Engineer: What surface does this minibinder cover on its target, the bacterial phosphoribosylformylglycinamidine synthase subunit PurS?

The target's sequence is: MKVTVNVFLKNGVLDPAGKATEHALKSLGFSGVNGVRIGKQIILNLSDNSSDEDIKTMCEELLANTVIEDYEIIKG

The starting binder's is: SRRRRKRSLYRRFLRLVKNPSADAARDFARDASELRREAARGGSADDRELVETLSALIPLAKEMMPAPPNVRWKMEVNGLQ

Here is the predicted structure of the unmutated complex.
């Protein structure tokens, strides 16, 4: 089964790339931008019998630094 | 002009986030580094802002150059309608 994990910095953590991207968008005329987060999307191909607990463990132990990052799990 | 180069670089960066390419990332990092060096010799607030912005974008573009096929970059933008 396909599992997508999106990893982003937590709100309140300094994100220079996000801030620079926000500025670039405003400079191009998109003045309504109120924040940008840049992160990674990790695509997992797992066996159909993989448990939600295993996927969560992968995220918390390996894929995200949970001190400074949040993640979301999207199946399919 | 510097304004034209800046706007071109910003559009190229946004395209990199959506459609990563090693060649485009390398070209961006090279051209952005050159503009950053020029701006660093200026003293205006616009020069300082340009240096700050490019200094944040260049490392991210360099990370995109060797991106593995199972990892994609995602940008979440708030406030657009």

Analyst: It covers a helix and a neighboring strand. The binder's first and third helices rest against the target helix, from Pro16 to Leu28, while a binder strand pairs with the target backbone from Asn34 to Ile43. Every structure here is predicted, and every outcome is inferred from those structures, with nothing measured.

Engineer: The start is our working design, and all substitutions are in the binder. Does the first trial, Leu14 to Pro with Arg72 to Gln, give a stronger binder?

Analyst: No, it's predicted to be weaker. Leu14 touches target Leu25, and Arg72 pairs with the backbone of target Gln41, but the variant can't be placed reliably. Proline may disrupt the first helix, though neither substitution is tested alone.

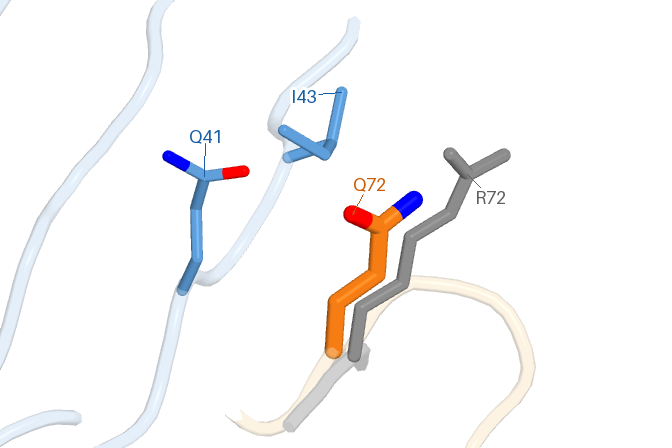
Arg72 to Gln near target Gln41 and Ile43, with the old side chain gray, the new one orange and target residues blue. In every panel, a dashed line is a polar contact in that particular model; the discussion ignores those that don't recur across predictions.

Engineer: Is Tyr10 to Leu with Leu80 to Val an upgrade?

Analyst: No, a predicted downgrade. Tyr10 lies across target His23, Ala24, Ser27 and Leu28, whereas loop residue Leu80 only grazes the target. Losing the broad ring is the likelier cause, although the variant's position is uncertain.

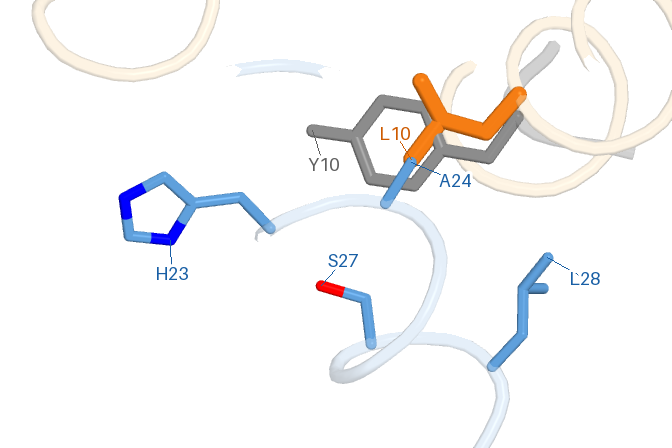
Tyr10 to Leu beside target His23, Ala24, Ser27 and Leu28.

Engineer: Claim: with Tyr10 to Val and Lys74 to Asn, the variant and the working design bind about equally. True or false?

Analyst: False; it's predicted to bind worse, with no dependable arrangement on the target. The ring is gone again, and so is the long Lys74 side chain that reaches target Asn6. Either loss could matter.

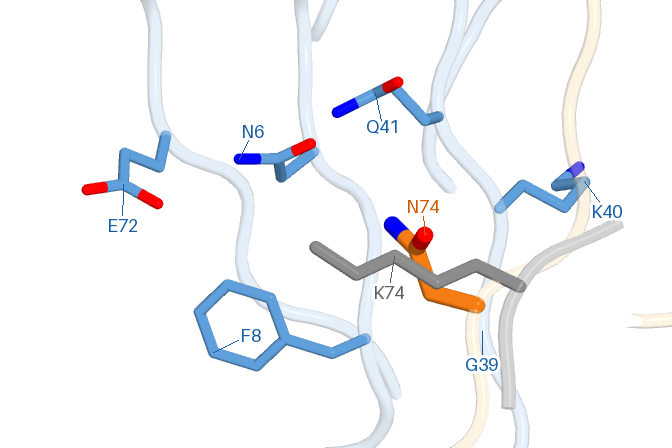
Lys74 to Asn near target Asn6, Phe8, Gly39 and Gln41.

Engineer: Do Leu57 to Met, Arg72 to Lys and Lys74 to Leu make a stronger binder?

Analyst: No, a weaker one in the prediction. They alter the third helix's contact with target Ala20 and the strand's contacts with target Gln41 and Asn6. Without a trustworthy new structure, the cause stays open.

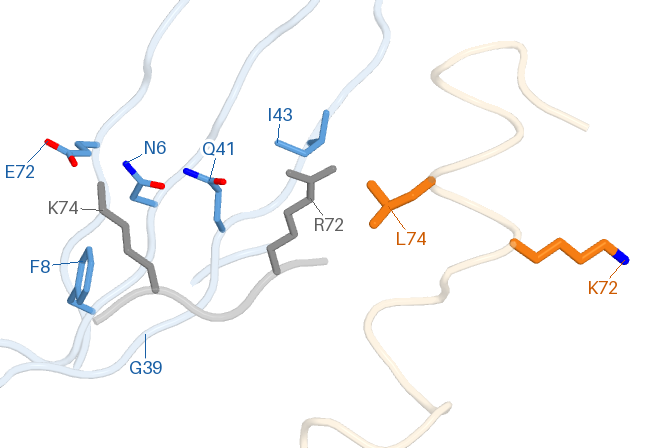
Lys74 to Leu and Arg72 to Lys, overlaid on the earlier design's pose, near target Asn6, Gly39 and Gln41.

Engineer: Is Arg72 to His with Trp73 to Asn an upgrade?

Analyst: No, a computed downgrade, and its placement is unclear. Arg72 rests on target Gln41, and Trp73 on target Lys40. Asparagine offers less surface than tryptophan and suits strands poorly, which may contribute.

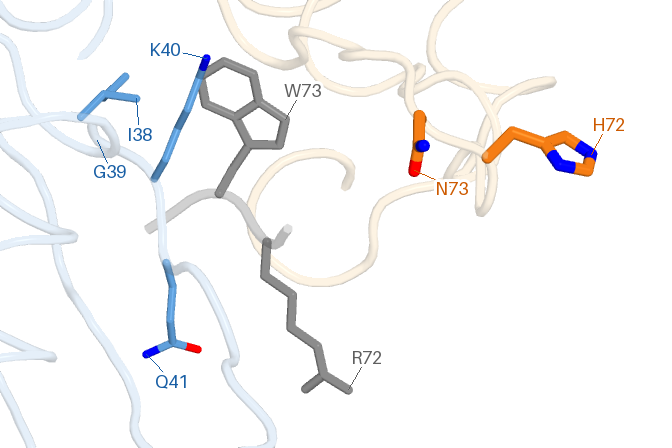
Trp73 to Asn and Arg72 to His, overlaid on the earlier design's pose, near target Lys40 and Gln41.

Engineer: Claim: Arg72 to Lys, Gly79 to Ser and Leu80 to Ser leave binding about equal. True or false?

Analyst: True, as predicted, so the working design stays. Lys72 loses the packing against target Gln41 but keeps the backbone bond. Ser79 remains peripheral, and Ser80 adds hydrogen bonds to target Gly32 and Asn34, for no net benefit.

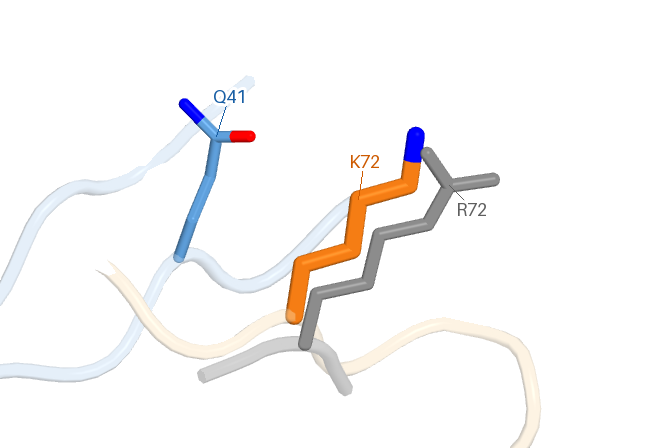
Arg72 to Lys beside target Gln41.

Engineer: Is the variant with Arg7 to Leu, Phe13 to Tyr and Met75 to Gln a stronger binder?

Analyst: No, it's modelled as weaker, with no convincing fit. Leucine can't reproduce Arg7's hydrogen bond to the backbone of target Ser27, and glutamine puts a polar group where Met75 meets target Val36 and Ile38. Phe13 only brushes target Thr21, but any of these substitutions could contribute.

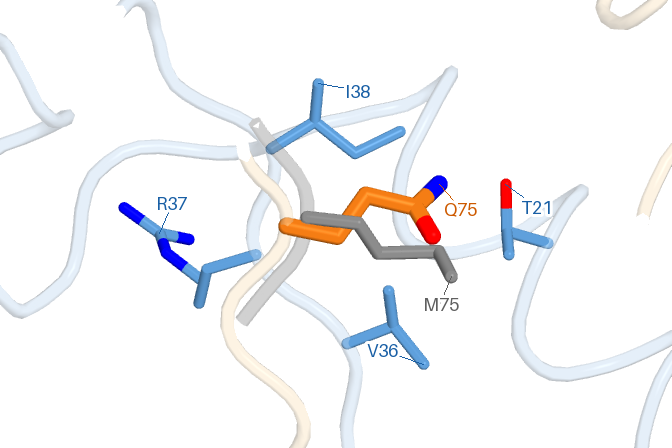
Met75 to Gln near target Thr21, Val36, Arg37 and Ile38.

Engineer: Are Arg7 to Lys, Arg11 to Gly and Val71 to Ile an upgrade?

Analyst: No, more of a predicted sidegrade, and they aren't kept. Lys7 still touches target Leu28 but loses the bond to target Ser27, while Gly11 and Ile71 make little contact. Neither arginine seems essential.

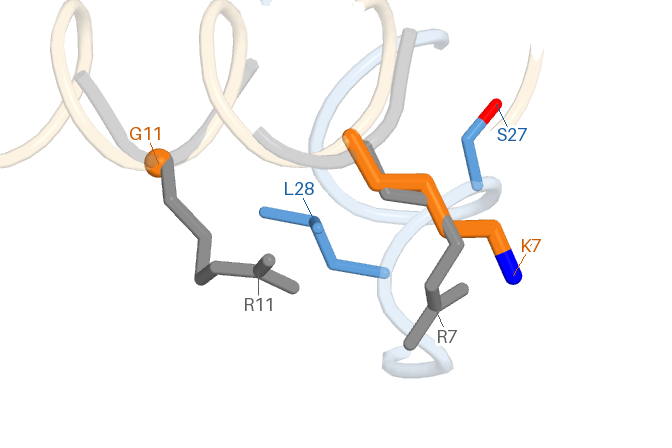
Arg7 to Lys and Arg11 to Gly near target Ser27 and Leu28.

Engineer: Claim: with Ala29 to Val and Asn78 to Asp, the variant matches the working design. True or false?

Analyst: False; it's predicted to bind better and becomes the working design. Asp78 keeps the backbone bonds to target Asn34 and Gly35, and position 29, in the second helix, has no lasting target contact. Elsewhere, binder Glu63 gains a salt bridge to target Lys40, Asn70 a hydrogen bond to target Ile43, and Lys74 contact with target Gln41. The binder may be seated slightly differently.

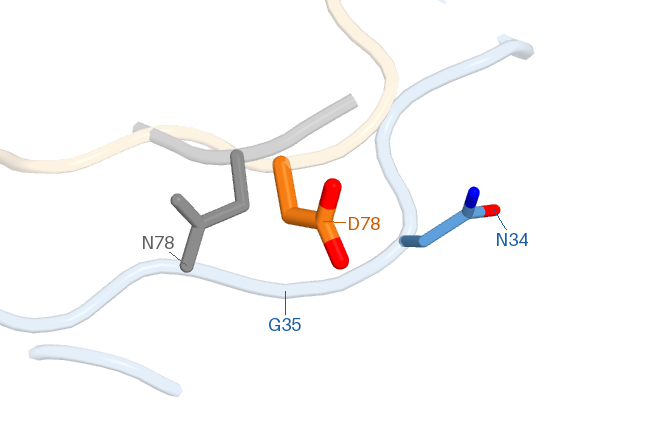
Asn78 to Asp beside target Asn34 and Gly35.

Engineer: Do Leu57 to Phe, Pro59 to Asp and Lys62 to Tyr make a stronger binder?

Analyst: Yes, stronger by prediction, and all carry forward. Leu57 touches target Ala20, while Phe57 also covers target Thr21 and Ala24, though some packing is lost elsewhere. Those small residues plausibly leave room for a ring. Positions 59 and 62 stay off the target, but removing a helical proline could also help.

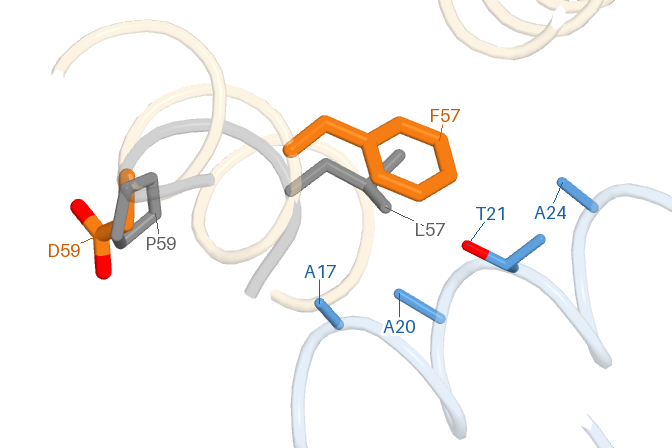
Leu57 to Phe and Pro59 to Asp, with target Ala17, Ala20, Thr21 and Ala24.

Engineer: Is Tyr10 to Ser with Asn70 to Ile an upgrade?

Analyst: No, a large predicted downgrade, leaving no reliable complex. Serine is too small to replace Tyr10 against target Ala24, Ser27 and Leu28. Isoleucine can't make the side-chain hydrogen bond from loop residue Asn70 to the backbone of target Ile43. Both losses may count.

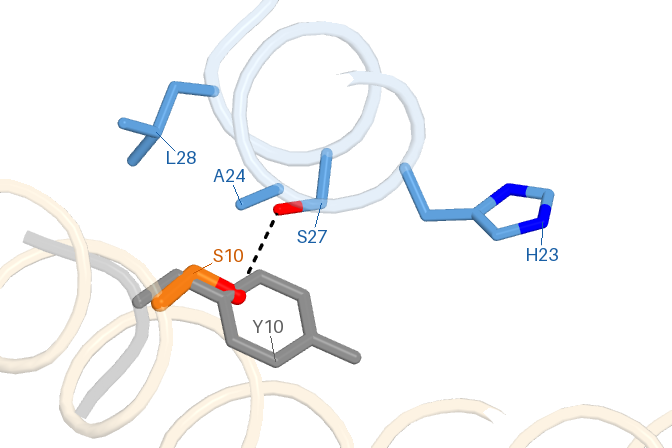
Tyr10 to Ser near target His23, Ala24, Ser27 and Leu28.

Engineer: Claim: Pro20 to Ser with Asp23 to Glu leaves binding about equal. True or false?

Analyst: False; computed binding is better, and both are kept. These positions, in a loop and the second helix, have no persistent target contact before or after, and binder Leu60 loses its contact with target Ile38. The contacts don't explain this gain.

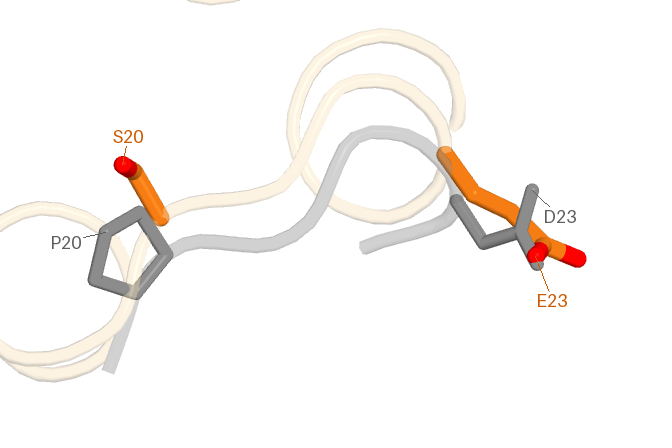
Pro20 to Ser and Asp23 to Glu, with no target residue close enough to draw.

Engineer: Is the variant with Leu14 to Phe, Met64 to Ile and Pro66 to Ala a stronger binder?

Analyst: Yes, predicted stronger, and it becomes the working design. Phe14 keeps leucine's contact with target Leu25 and adds target Thr21, Ala24 and Leu28. Binder Phe13 and Leu60 pick up target Ile38, while Tyr10 lets go of target Ser27 and Leu28. Broader nonpolar packing may help, but positions 64 and 66, though off the interface, could act through the third helix.

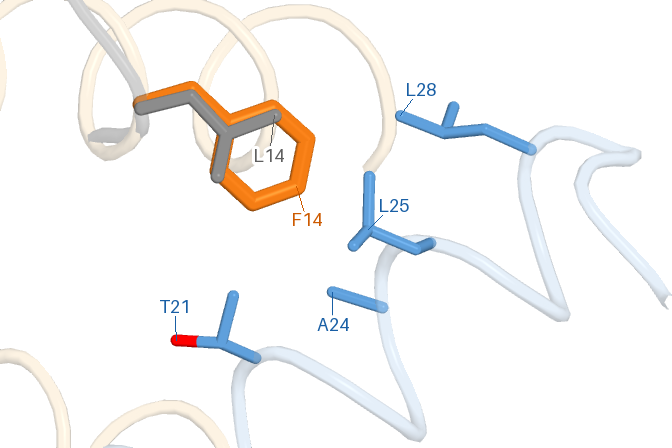
Leu14 to Phe against target Thr21, Ala24, Leu25 and Leu28.

Engineer: Are Phe57 to Glu, Leu60 to Asp and Glu63 to Gln an upgrade?

Analyst: No, a severe downgrade in the prediction, with no credible docking. Phe57 covers target Ala20, Thr21 and Ala24, and Leu60 meets target Ala17 and Ile38. Burying negative charges on that largely nonpolar patch is probably costly. Glu63 by now hardly reaches target Lys40, so it's a less likely cause.

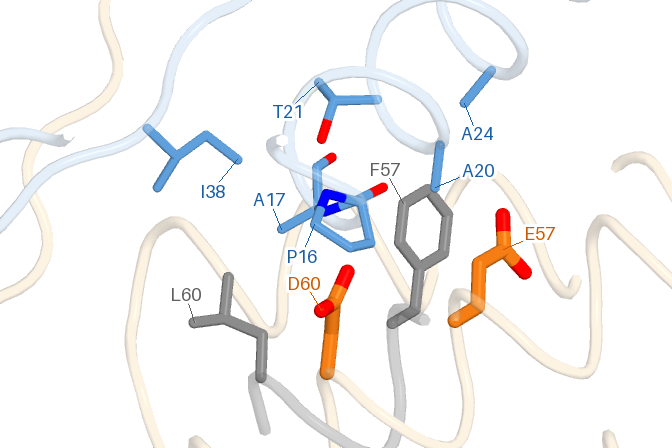
Phe57 to Glu and Leu60 to Asp near target Ala17, Ala20, Thr21, Ala24 and Ile38.

Engineer: Claim: with Glu49 to Asp and Lys74 to Gln, the variant and the working design bind about equally. True or false?

Analyst: True, about equally as modelled, so neither is kept. The shorter Asp49 loses the hydrogen bond to target His23, while Gln74 preserves the backbone bond to target Gly39. The lost bond may matter little, or new packing by binder Met75 and Leu80 may offset it.

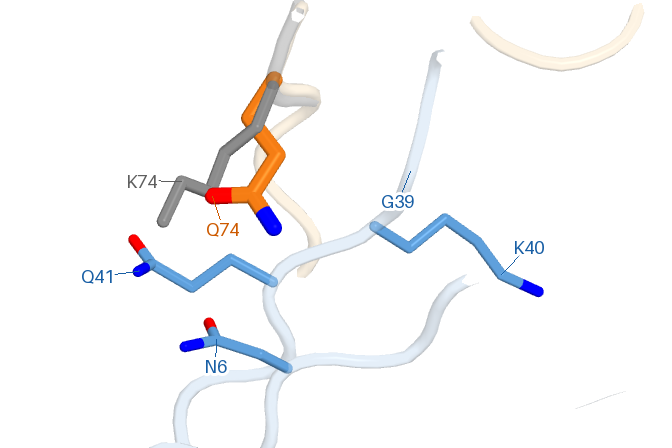
Lys74 to Gln near target Asn6, Gly39, Lys40 and Gln41.

Engineer: Do Phe14 to Leu, Glu49 to Leu and Arg72 to Lys make a stronger binder?

Analyst: No, it's expected to bind about as well, and the working design stands. Leu49 touches target His23 without a hydrogen bond, and Lys72 keeps its backbone pairing. Leu14 retreats to target Leu25, but binder Tyr10 regains target Ser27 and Leu28. That suggests positions 10 and 14 share this surface, and cautions against crediting the earlier gain to Phe14 alone.

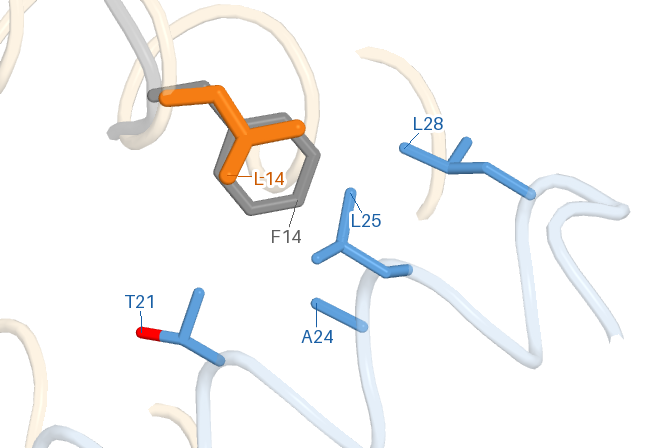
Phe14 to Leu beside target Thr21, Ala24, Leu25 and Leu28.

Engineer: Are Glu49 to His, Ala56 to Tyr and Leu80 to His an upgrade?

Analyst: No, a predicted downgrade. Tyr56 keeps alanine's contact with target Pro16 and adds target Ala20, but His49 lacks the hydrogen bond to target His23, and His80 stays peripheral. Binder Leu60 loses target Ala17, and Val77 loses target Val36. The bulky tyrosine might displace its neighbors, though this trial doesn't isolate it.

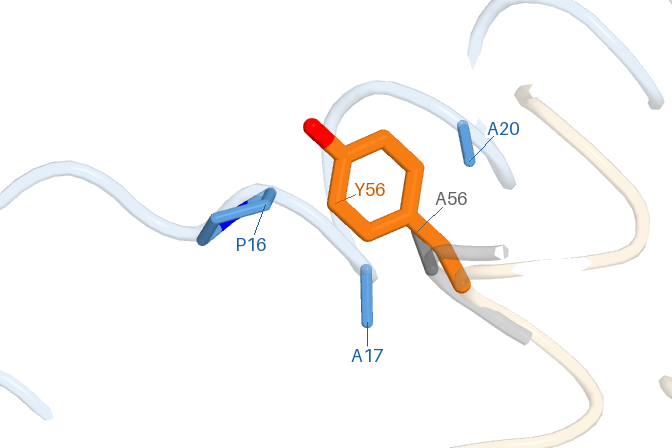
Ala56 to Tyr near target Pro16, Ala17 and Ala20.

Engineer: Claim: Asn70 to Ser with Asp78 to Gln leaves binding about equal. True or false?

Analyst: False; predicted binding is worse. Both positions keep their backbone pairing, but Ser70 loses the side-chain bond to target Ile43, and Gln78 loses the packing against target Asn34 and Gly35. Side-chain fit at the strand's ends appears to matter.

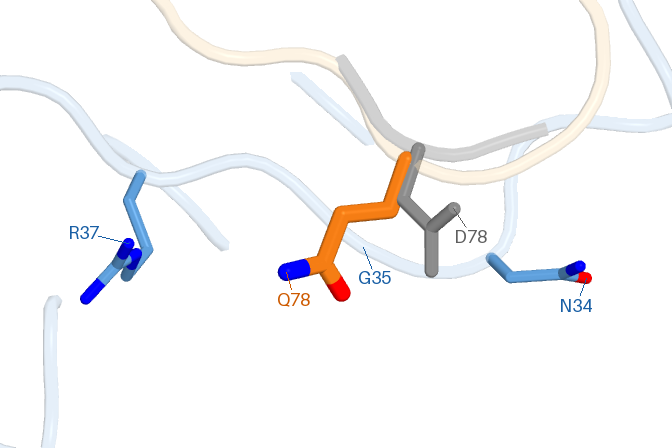
Asp78 to Gln near target Asn34, Gly35 and Arg37.

Engineer: Which design comes out best overall?

Analyst: The one from the trial that adds Phe14, Ile64 and Ala66. It also carries Ser20, Glu23, Val29, Phe57, Asp59, Tyr62 and Asp78. It's predicted to bind far better than the start, with a confidently modelled interface.

Its sequence is: SRRRRKRSLYRRFFRLVKNSSAEAARDFVRDASELRREAARGGSADDRELVETLSAFIDLAYEIMAAPPNVRWKMEVDGLQ

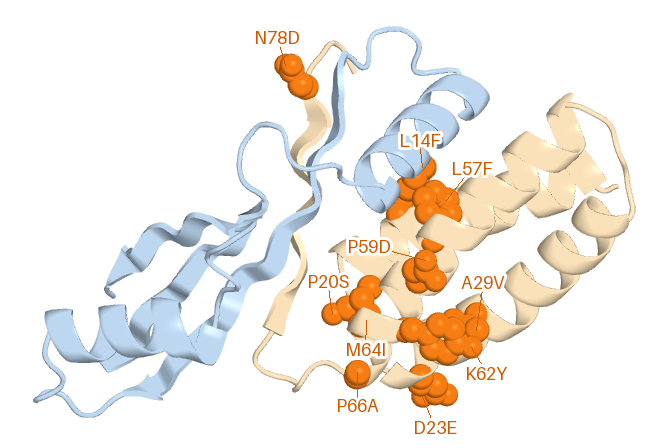
The whole final complex, with the target pale blue, the binder pale orange and side chains that differ from the start as orange spheres.

Engineer: So what does this target want from a binder?

Analyst: The predictions favor nonpolar coverage of the target helix: Phe57 over target Ala20, Thr21 and Ala24, Leu60 between target Ala17 and Ile38, and phenylalanine or leucine at binder position 14 against target Leu25. They also favor keeping the binder's aromatic Tyr10 and perhaps its small Ala56.

Along the target strand, they favor backbone pairing through binder positions 70, 72, 74, 76 and 78, with Asn70 and Asp78 at the ends, Trp73 against target Lys40, and nonpolar Met75 and Val77. Lysine at 72 and glutamine at 74 appear tolerated.

Since substitutions come in groups, individual roles remain inferences. Still, the predictions argue against negative charges at binder positions 57 and 60, smaller side chains at 10, proline at 14, and polar replacements at 73 and 75.